# Designing a minibinder against an Lrp/AsnC family regulator

A phenylalanine on one of the target's helices, with another on a nearby strand, gave this site its aromatic character. The target was an Lrp/AsnC family transcriptional regulator from Eubacteriales, possibly just one domain of it, and the binder was an 87-residue helical miniprotein.

Target sequence: MEELLHILEKNARLPVEDIAAMMDKTPVEVAAMMDEAVEKGYIRGYEALVDWERAGVNLVEASIELHVSPRKSRGFDEIASVIASFDEVDSVLLMSGGYDLQVTIKGRSFQEIALFVAKRLSPLDDVLSTATSFVLRTYKRGGRMYQNEEADDRECTVL

Starting binder: QSEKELILVLRIGFEYLASDGPDLDIIAEFFAWAEEDEDISYLLDNNPELKELVELAKDAIEAMEREEGEEELKVLRERVKEYFKSQ

Initially, the binder's first helix laid Glu5, Leu8, Val9, Ile12 and Tyr16 across the target, from Lys119 and Ala118 to Phe110, Phe134 and Leu136. Its second helix brought Ile26, Ile27, Phe30 and Trp33 against the target's Phe110, Gln111 and Leu115.

Every structure and every shift in binding described here was computed, not measured. Each mutant was made from the current lead, the best design up to that point, and compared with it. All changes were to the binder.

## Ile26Leu

Ile26Leu improved predicted binding and became the current lead. From the second helix, isoleucine had touched the target's Phe110; leucine kept that contact and also reached Val60. Leucine branches one carbon farther from the backbone, which probably suited this hydrophobic patch better.

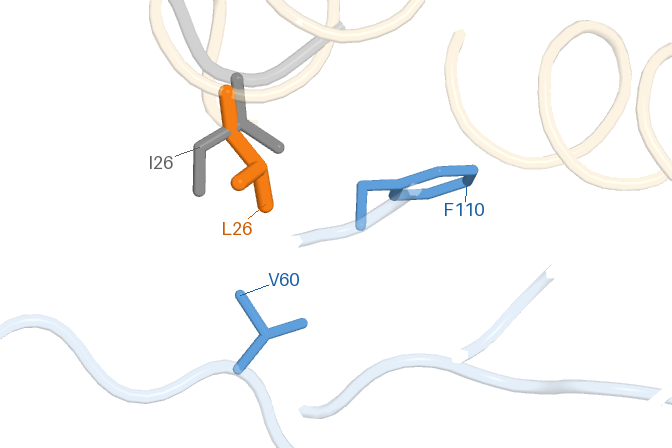
Ile26Leu beside Val60 and Phe110, with the old side chain gray, the new one orange and target residues blue. Throughout, dashed lines are the polar contacts of just the one model drawn; the text goes by what most predictions agree on, which may be fewer bonds.

## Leu8Asn and Val9Leu

Together, Leu8Asn and Val9Leu caused a large predicted loss, and the model could no longer place the binder reliably. Leu8 had rested on the target's Ala118, and Val9 on Ala114 and Leu115. Either new polarity or extra bulk could have spoiled this close, nonpolar fit.

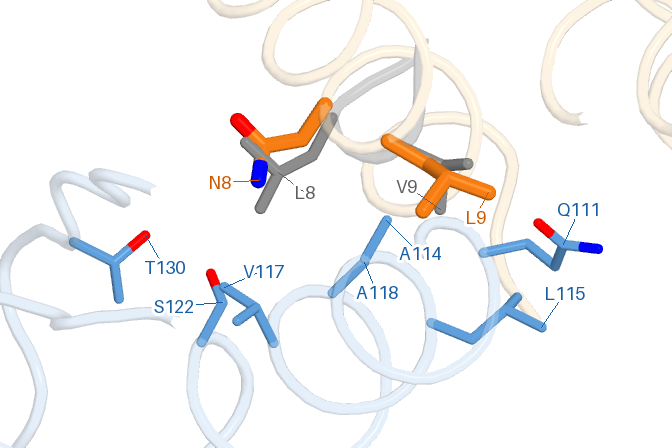
Leu8Asn and Val9Leu laid onto the earlier design's pose, near target Ala114, Leu115 and Ala118.

## Tyr16Lys

The Tyr16Lys mutant was far less likely to bind, by the model, and had no dependable pose. Tyrosine had lain against the target's Phe110, Phe134 and Leu136. A flexible, charged chain was presumably a poor substitute for a flat ring among these hydrophobic residues.

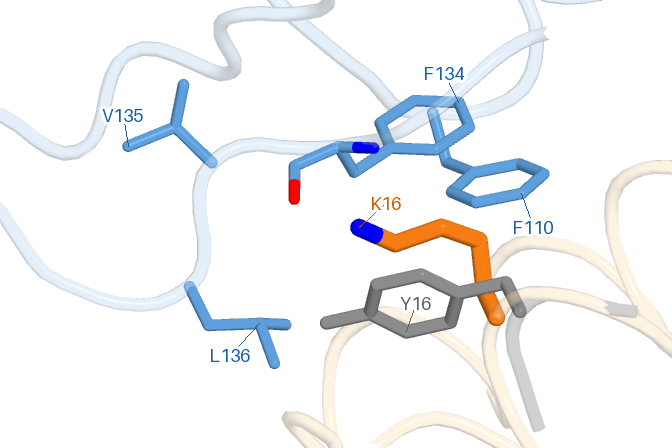
Tyr16Lys laid onto the earlier design's pose, near target Phe110, Phe134 and Leu136.

## Asp59Glu

Asp59Glu left predicted binding essentially unchanged and was not kept. This fourth-helix position made no lasting contact with the target in either form, and the change preserved its negative charge.

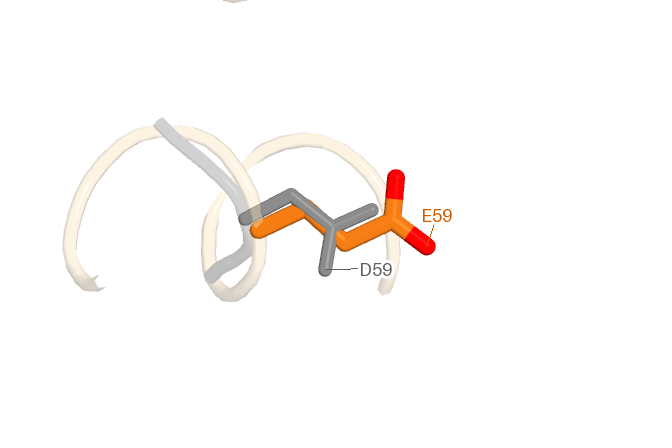
Asp59Glu, with no target residue close enough to draw.

## Glu5Ile and Leu8Ile

Combining Glu5Ile with Leu8Ile reduced predicted binding. Position 5 still met the target's Ala118 and Lys119, and position 8 still met Ala118, so the contacts did not explain the loss. Removing an acid near lysine may have mattered, as may isoleucine's weaker preference for helices.

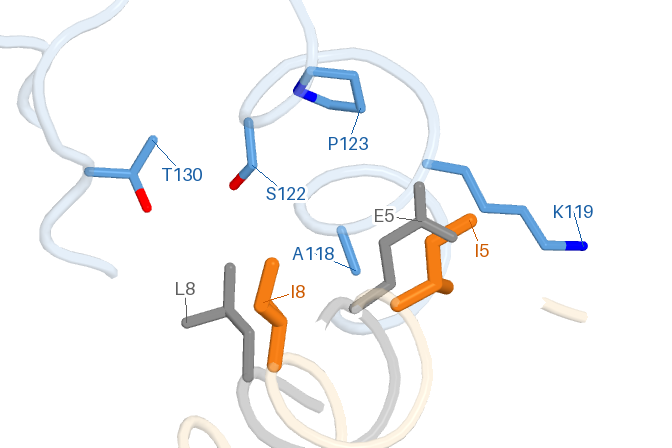
Glu5Ile and Leu8Ile near target Ala118, Lys119, Ser122 and Pro123.

## Tyr16Trp

Tyr16Trp was expected to hurt greatly. Where tyrosine had fitted against the target's Phe110, Phe134 and Leu136, tryptophan yielded no convincing arrangement of the complex. Being aromatic was apparently not enough, and the fused rings may have been too large.

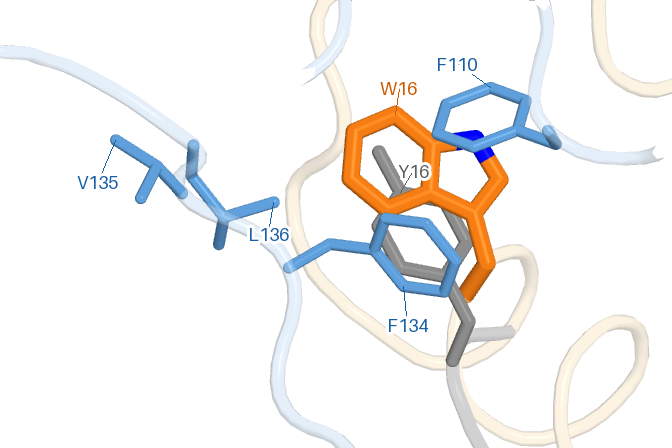
Tyr16Trp near target Phe110, Phe134 and Leu136.

## Leu8Arg

With Leu8Arg, predicted binding fell sharply and the binder's placement became uncertain. Leucine had covered the methyl group of the target's Ala118, which offered nothing to balance arginine's charge. Alongside the asparagine and isoleucine mutants, this suggested a need for both nonpolar character and a particular shape.

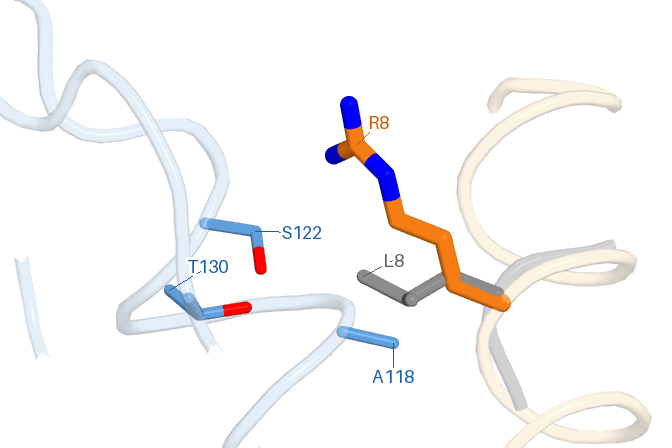
Leu8Arg near target Ala118, Ser122 and Thr130.

## Phe30Asn and Trp33Lys

A large predicted loss followed Phe30Asn with Trp33Lys, leaving no trustworthy pose. On the second helix, Phe30 had contacted the target's Phe110 and Gln111, and Trp33 its Gln111 and Leu115. Polar replacements probably stripped away useful packing surface, though this mutant could not separate their effects.

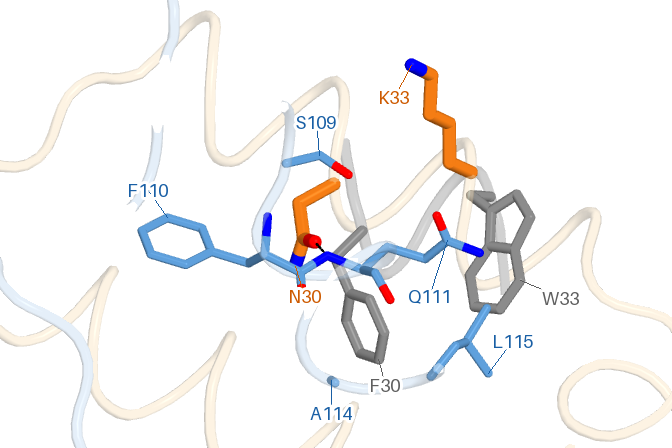
Phe30Asn and Trp33Lys near target Phe110, Gln111 and Leu115.

## Gln1Ser and Ser19Thr

Gln1Ser with Ser19Thr gave a predicted gain, and both entered the current lead. Neither loop position touched the target consistently before or after, so the contacts offered no explanation.

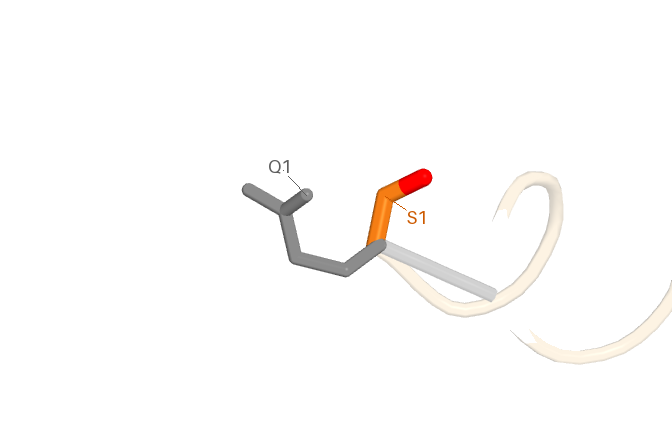
Gln1Ser, with no target residue close enough to draw.

## Glu15Asn and Val75Ile

The mutant carrying Glu15Asn and Val75Ile was less likely to bind, by the model. These positions, in the first and fifth helices, lacked persistent target contacts in both designs. Any effect was probably indirect, perhaps through the binder's own fold.

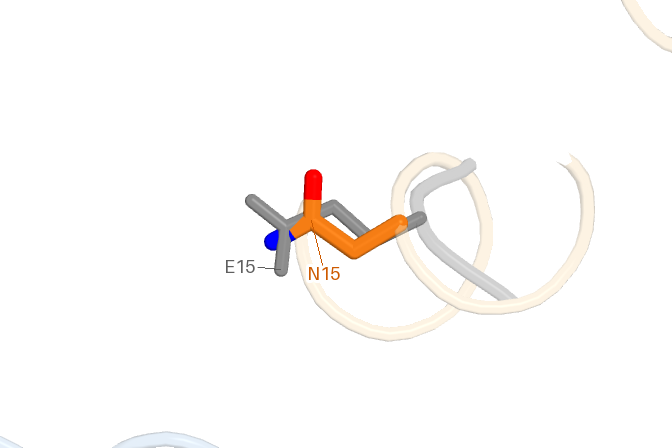
Glu15Asn, with no target residue close enough to draw.

## Leu8Phe and Leu26His

Leu8Phe plus Leu26His greatly reduced predicted binding, and no reliable pose emerged. Leu8 had sat against the target's Ala118, and Leu26 against Val60 and Phe110. Phenylalanine might have crowded the first spot, or histidine been too polar for the second.

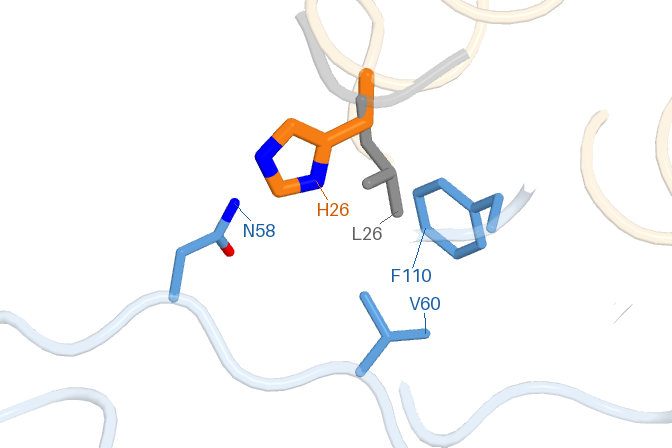
Leu26His near target Asn58, Val60 and Phe110.

## Leu6Asp and Leu76Phe

Leu6Asp and Leu76Phe together were expected to help, and both were carried into the current lead. Leu6, in the first helix, had made no steady target contact, whereas aspartate formed a salt bridge with the target's Lys119. The binder's Glu5 also gained contact with Pro123, while position 76, in the fifth helix, stayed out of the interface. The charge pairing was a plausible cause, although neither change was tested alone.

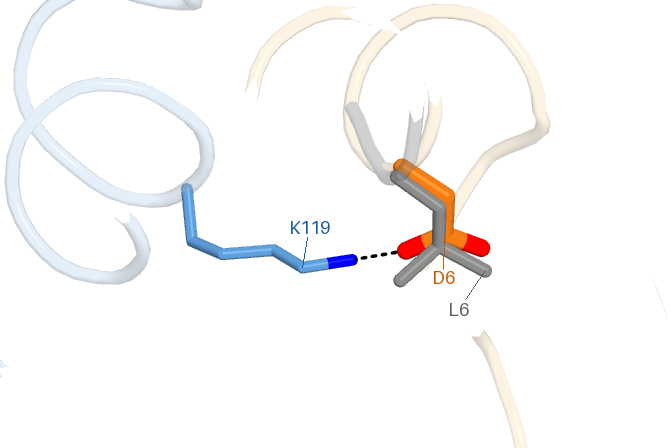
Leu6Asp beside target Lys119.

## Ser2Pro and Leu26Glu

Predicted binding dropped with Ser2Pro and Leu26Glu. Loop position 2 only grazed the target's Lys119 either way. Glu26 traded leucine's packing against Val60 and Phe110 for a hydrogen bond to the Phe110 backbone, possibly a poor exchange on a hydrophobic patch. Elsewhere, the binder's Ser1 lost a hydrogen bond to Lys119 present in the current lead, Glu5 left Ala118, and Val9 left Ala114. Either change could have contributed.

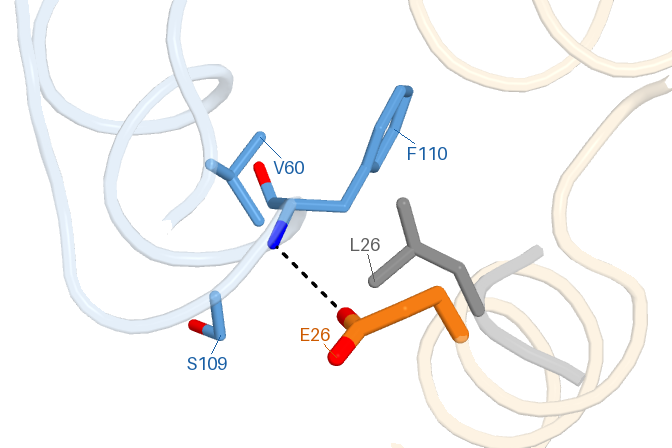
Leu26Glu near target Val60, Ser109 and Phe110.

## Phe30Tyr

Phe30Tyr produced a large predicted loss. Tyrosine retained phenylalanine's contacts with the target's Phe110 and Gln111 and added Ala114. However, the binder's Val9 lost Ala114 and Leu115, and Leu26 lost Val60. Accommodating one hydroxyl seemed to have disturbed the seating of both helices.

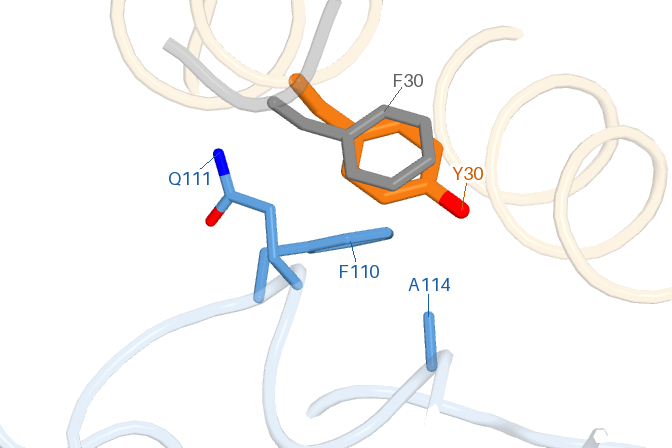
Phe30Tyr near target Phe110, Gln111 and Ala114.

## Glu5Gln and Val9Tyr

Glu5Gln with Val9Tyr made binding much less likely, by the model, which settled on no credible pose. In the current lead, Glu5 had touched the target's Ala118 and Pro123 and formed a salt bridge with Lys119, which neutral glutamine could not reproduce. Tyrosine may also have overfilled valine's place against Ala114 and Leu115.

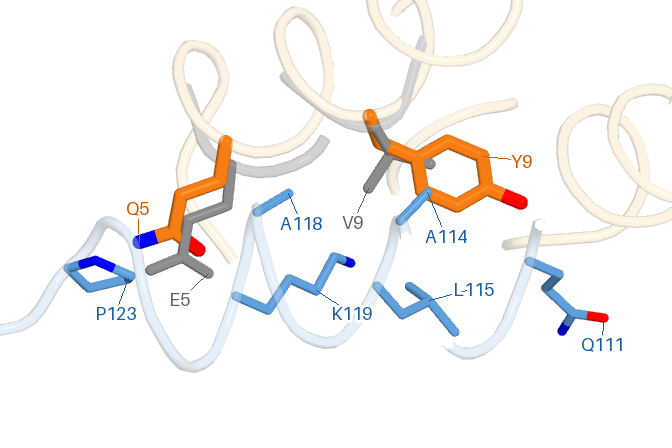
Glu5Gln and Val9Tyr near target Ala114, Leu115, Ala118, Lys119 and Pro123.

## Phe30Asn

On its own, Phe30Asn was expected to hurt severely, leaving the binder's position unresolved. Small, polar asparagine presumably could not replace the ring against the target's Phe110 and Gln111. A large loss therefore did not require the Trp33Lys change tried with it earlier.

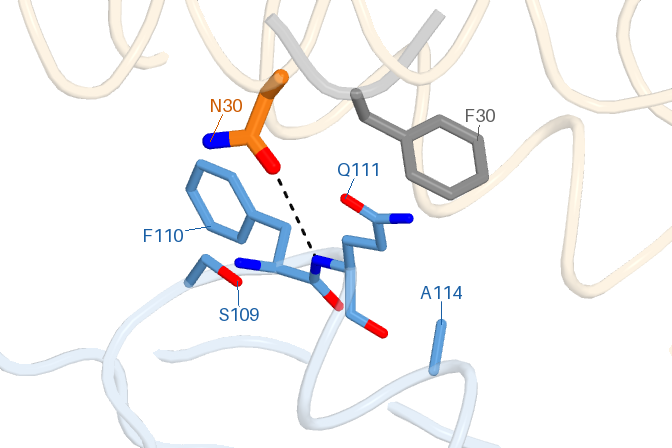
Phe30Asn near target Phe110, Gln111 and Ala114.

## Asp6Gln and Tyr16Phe

Asp6Gln with Tyr16Phe led to a predicted loss. Phenylalanine preserved tyrosine's contacts with the target's Phe110, Phe134 and Leu136. Gln6, however, merely brushed Lys119, and the binder's Glu5 lost both its Lys119 salt bridge and its Pro123 contact. The broken charge pairs were the likelier cause, though a role for tyrosine's hydroxyl remained possible.

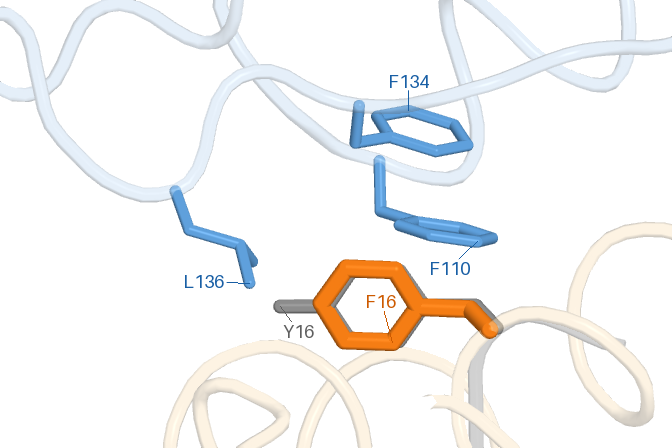
Tyr16Phe near target Phe110, Phe134 and Leu136.

## The resulting design

The best design carried Gln1Ser, Leu6Asp, Ser19Thr, Ile26Leu and Leu76Phe. It was far more likely to bind than the starting design, by the model, and its interface was predicted with confidence.

Final binder: SSEKEDILVLRIGFEYLATDGPDLDLIAEFFAWAEEDEDISYLLDNNPELKELVELAKDAIEAMEREEGEEELKVFRERVKEYFKSQ

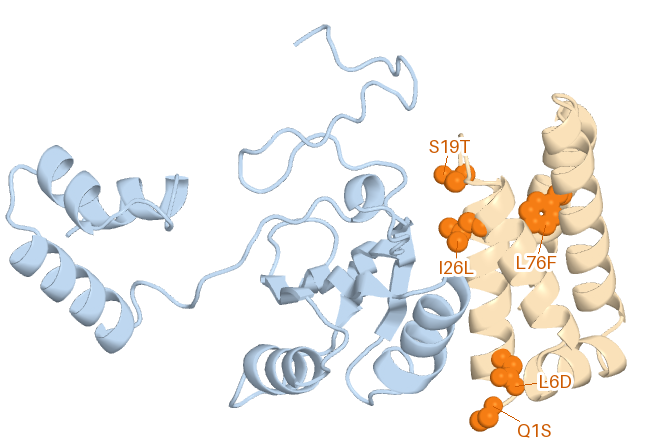
The final complex, with the target pale blue, the binder pale orange and side chains that differ from the start as orange spheres.

## What this target wants

The predictions favored closely fitted hydrophobic side chains around the target's Phe110. The binder supplied Leu26, which also reached Val60, along with Phe30 and Tyr16. A six-membered ring appeared to suit position 16, and one without a hydroxyl position 30. Ile12 and Ile27 also met Phe110 but were never varied, and Trp33, against Gln111 and Leu115, was never changed alone.

Along the target's Ala114, Leu115 and Ala118, the model preferred the binder's modest aliphatic residues, Leu8 and Val9. Near the target's Lys119, it favored designs with acidic Glu5 and Asp6, joined by a hydrogen bond from Ser1, although these preferences came from paired changes.

The predictions argued against charged or polar replacements in the hydrophobic patch, extra bulk at positions 8, 9, 16 and 30, and neutralizing the acids beside Lys119. Even a new contact could accompany a predicted loss when established packing gave way around it.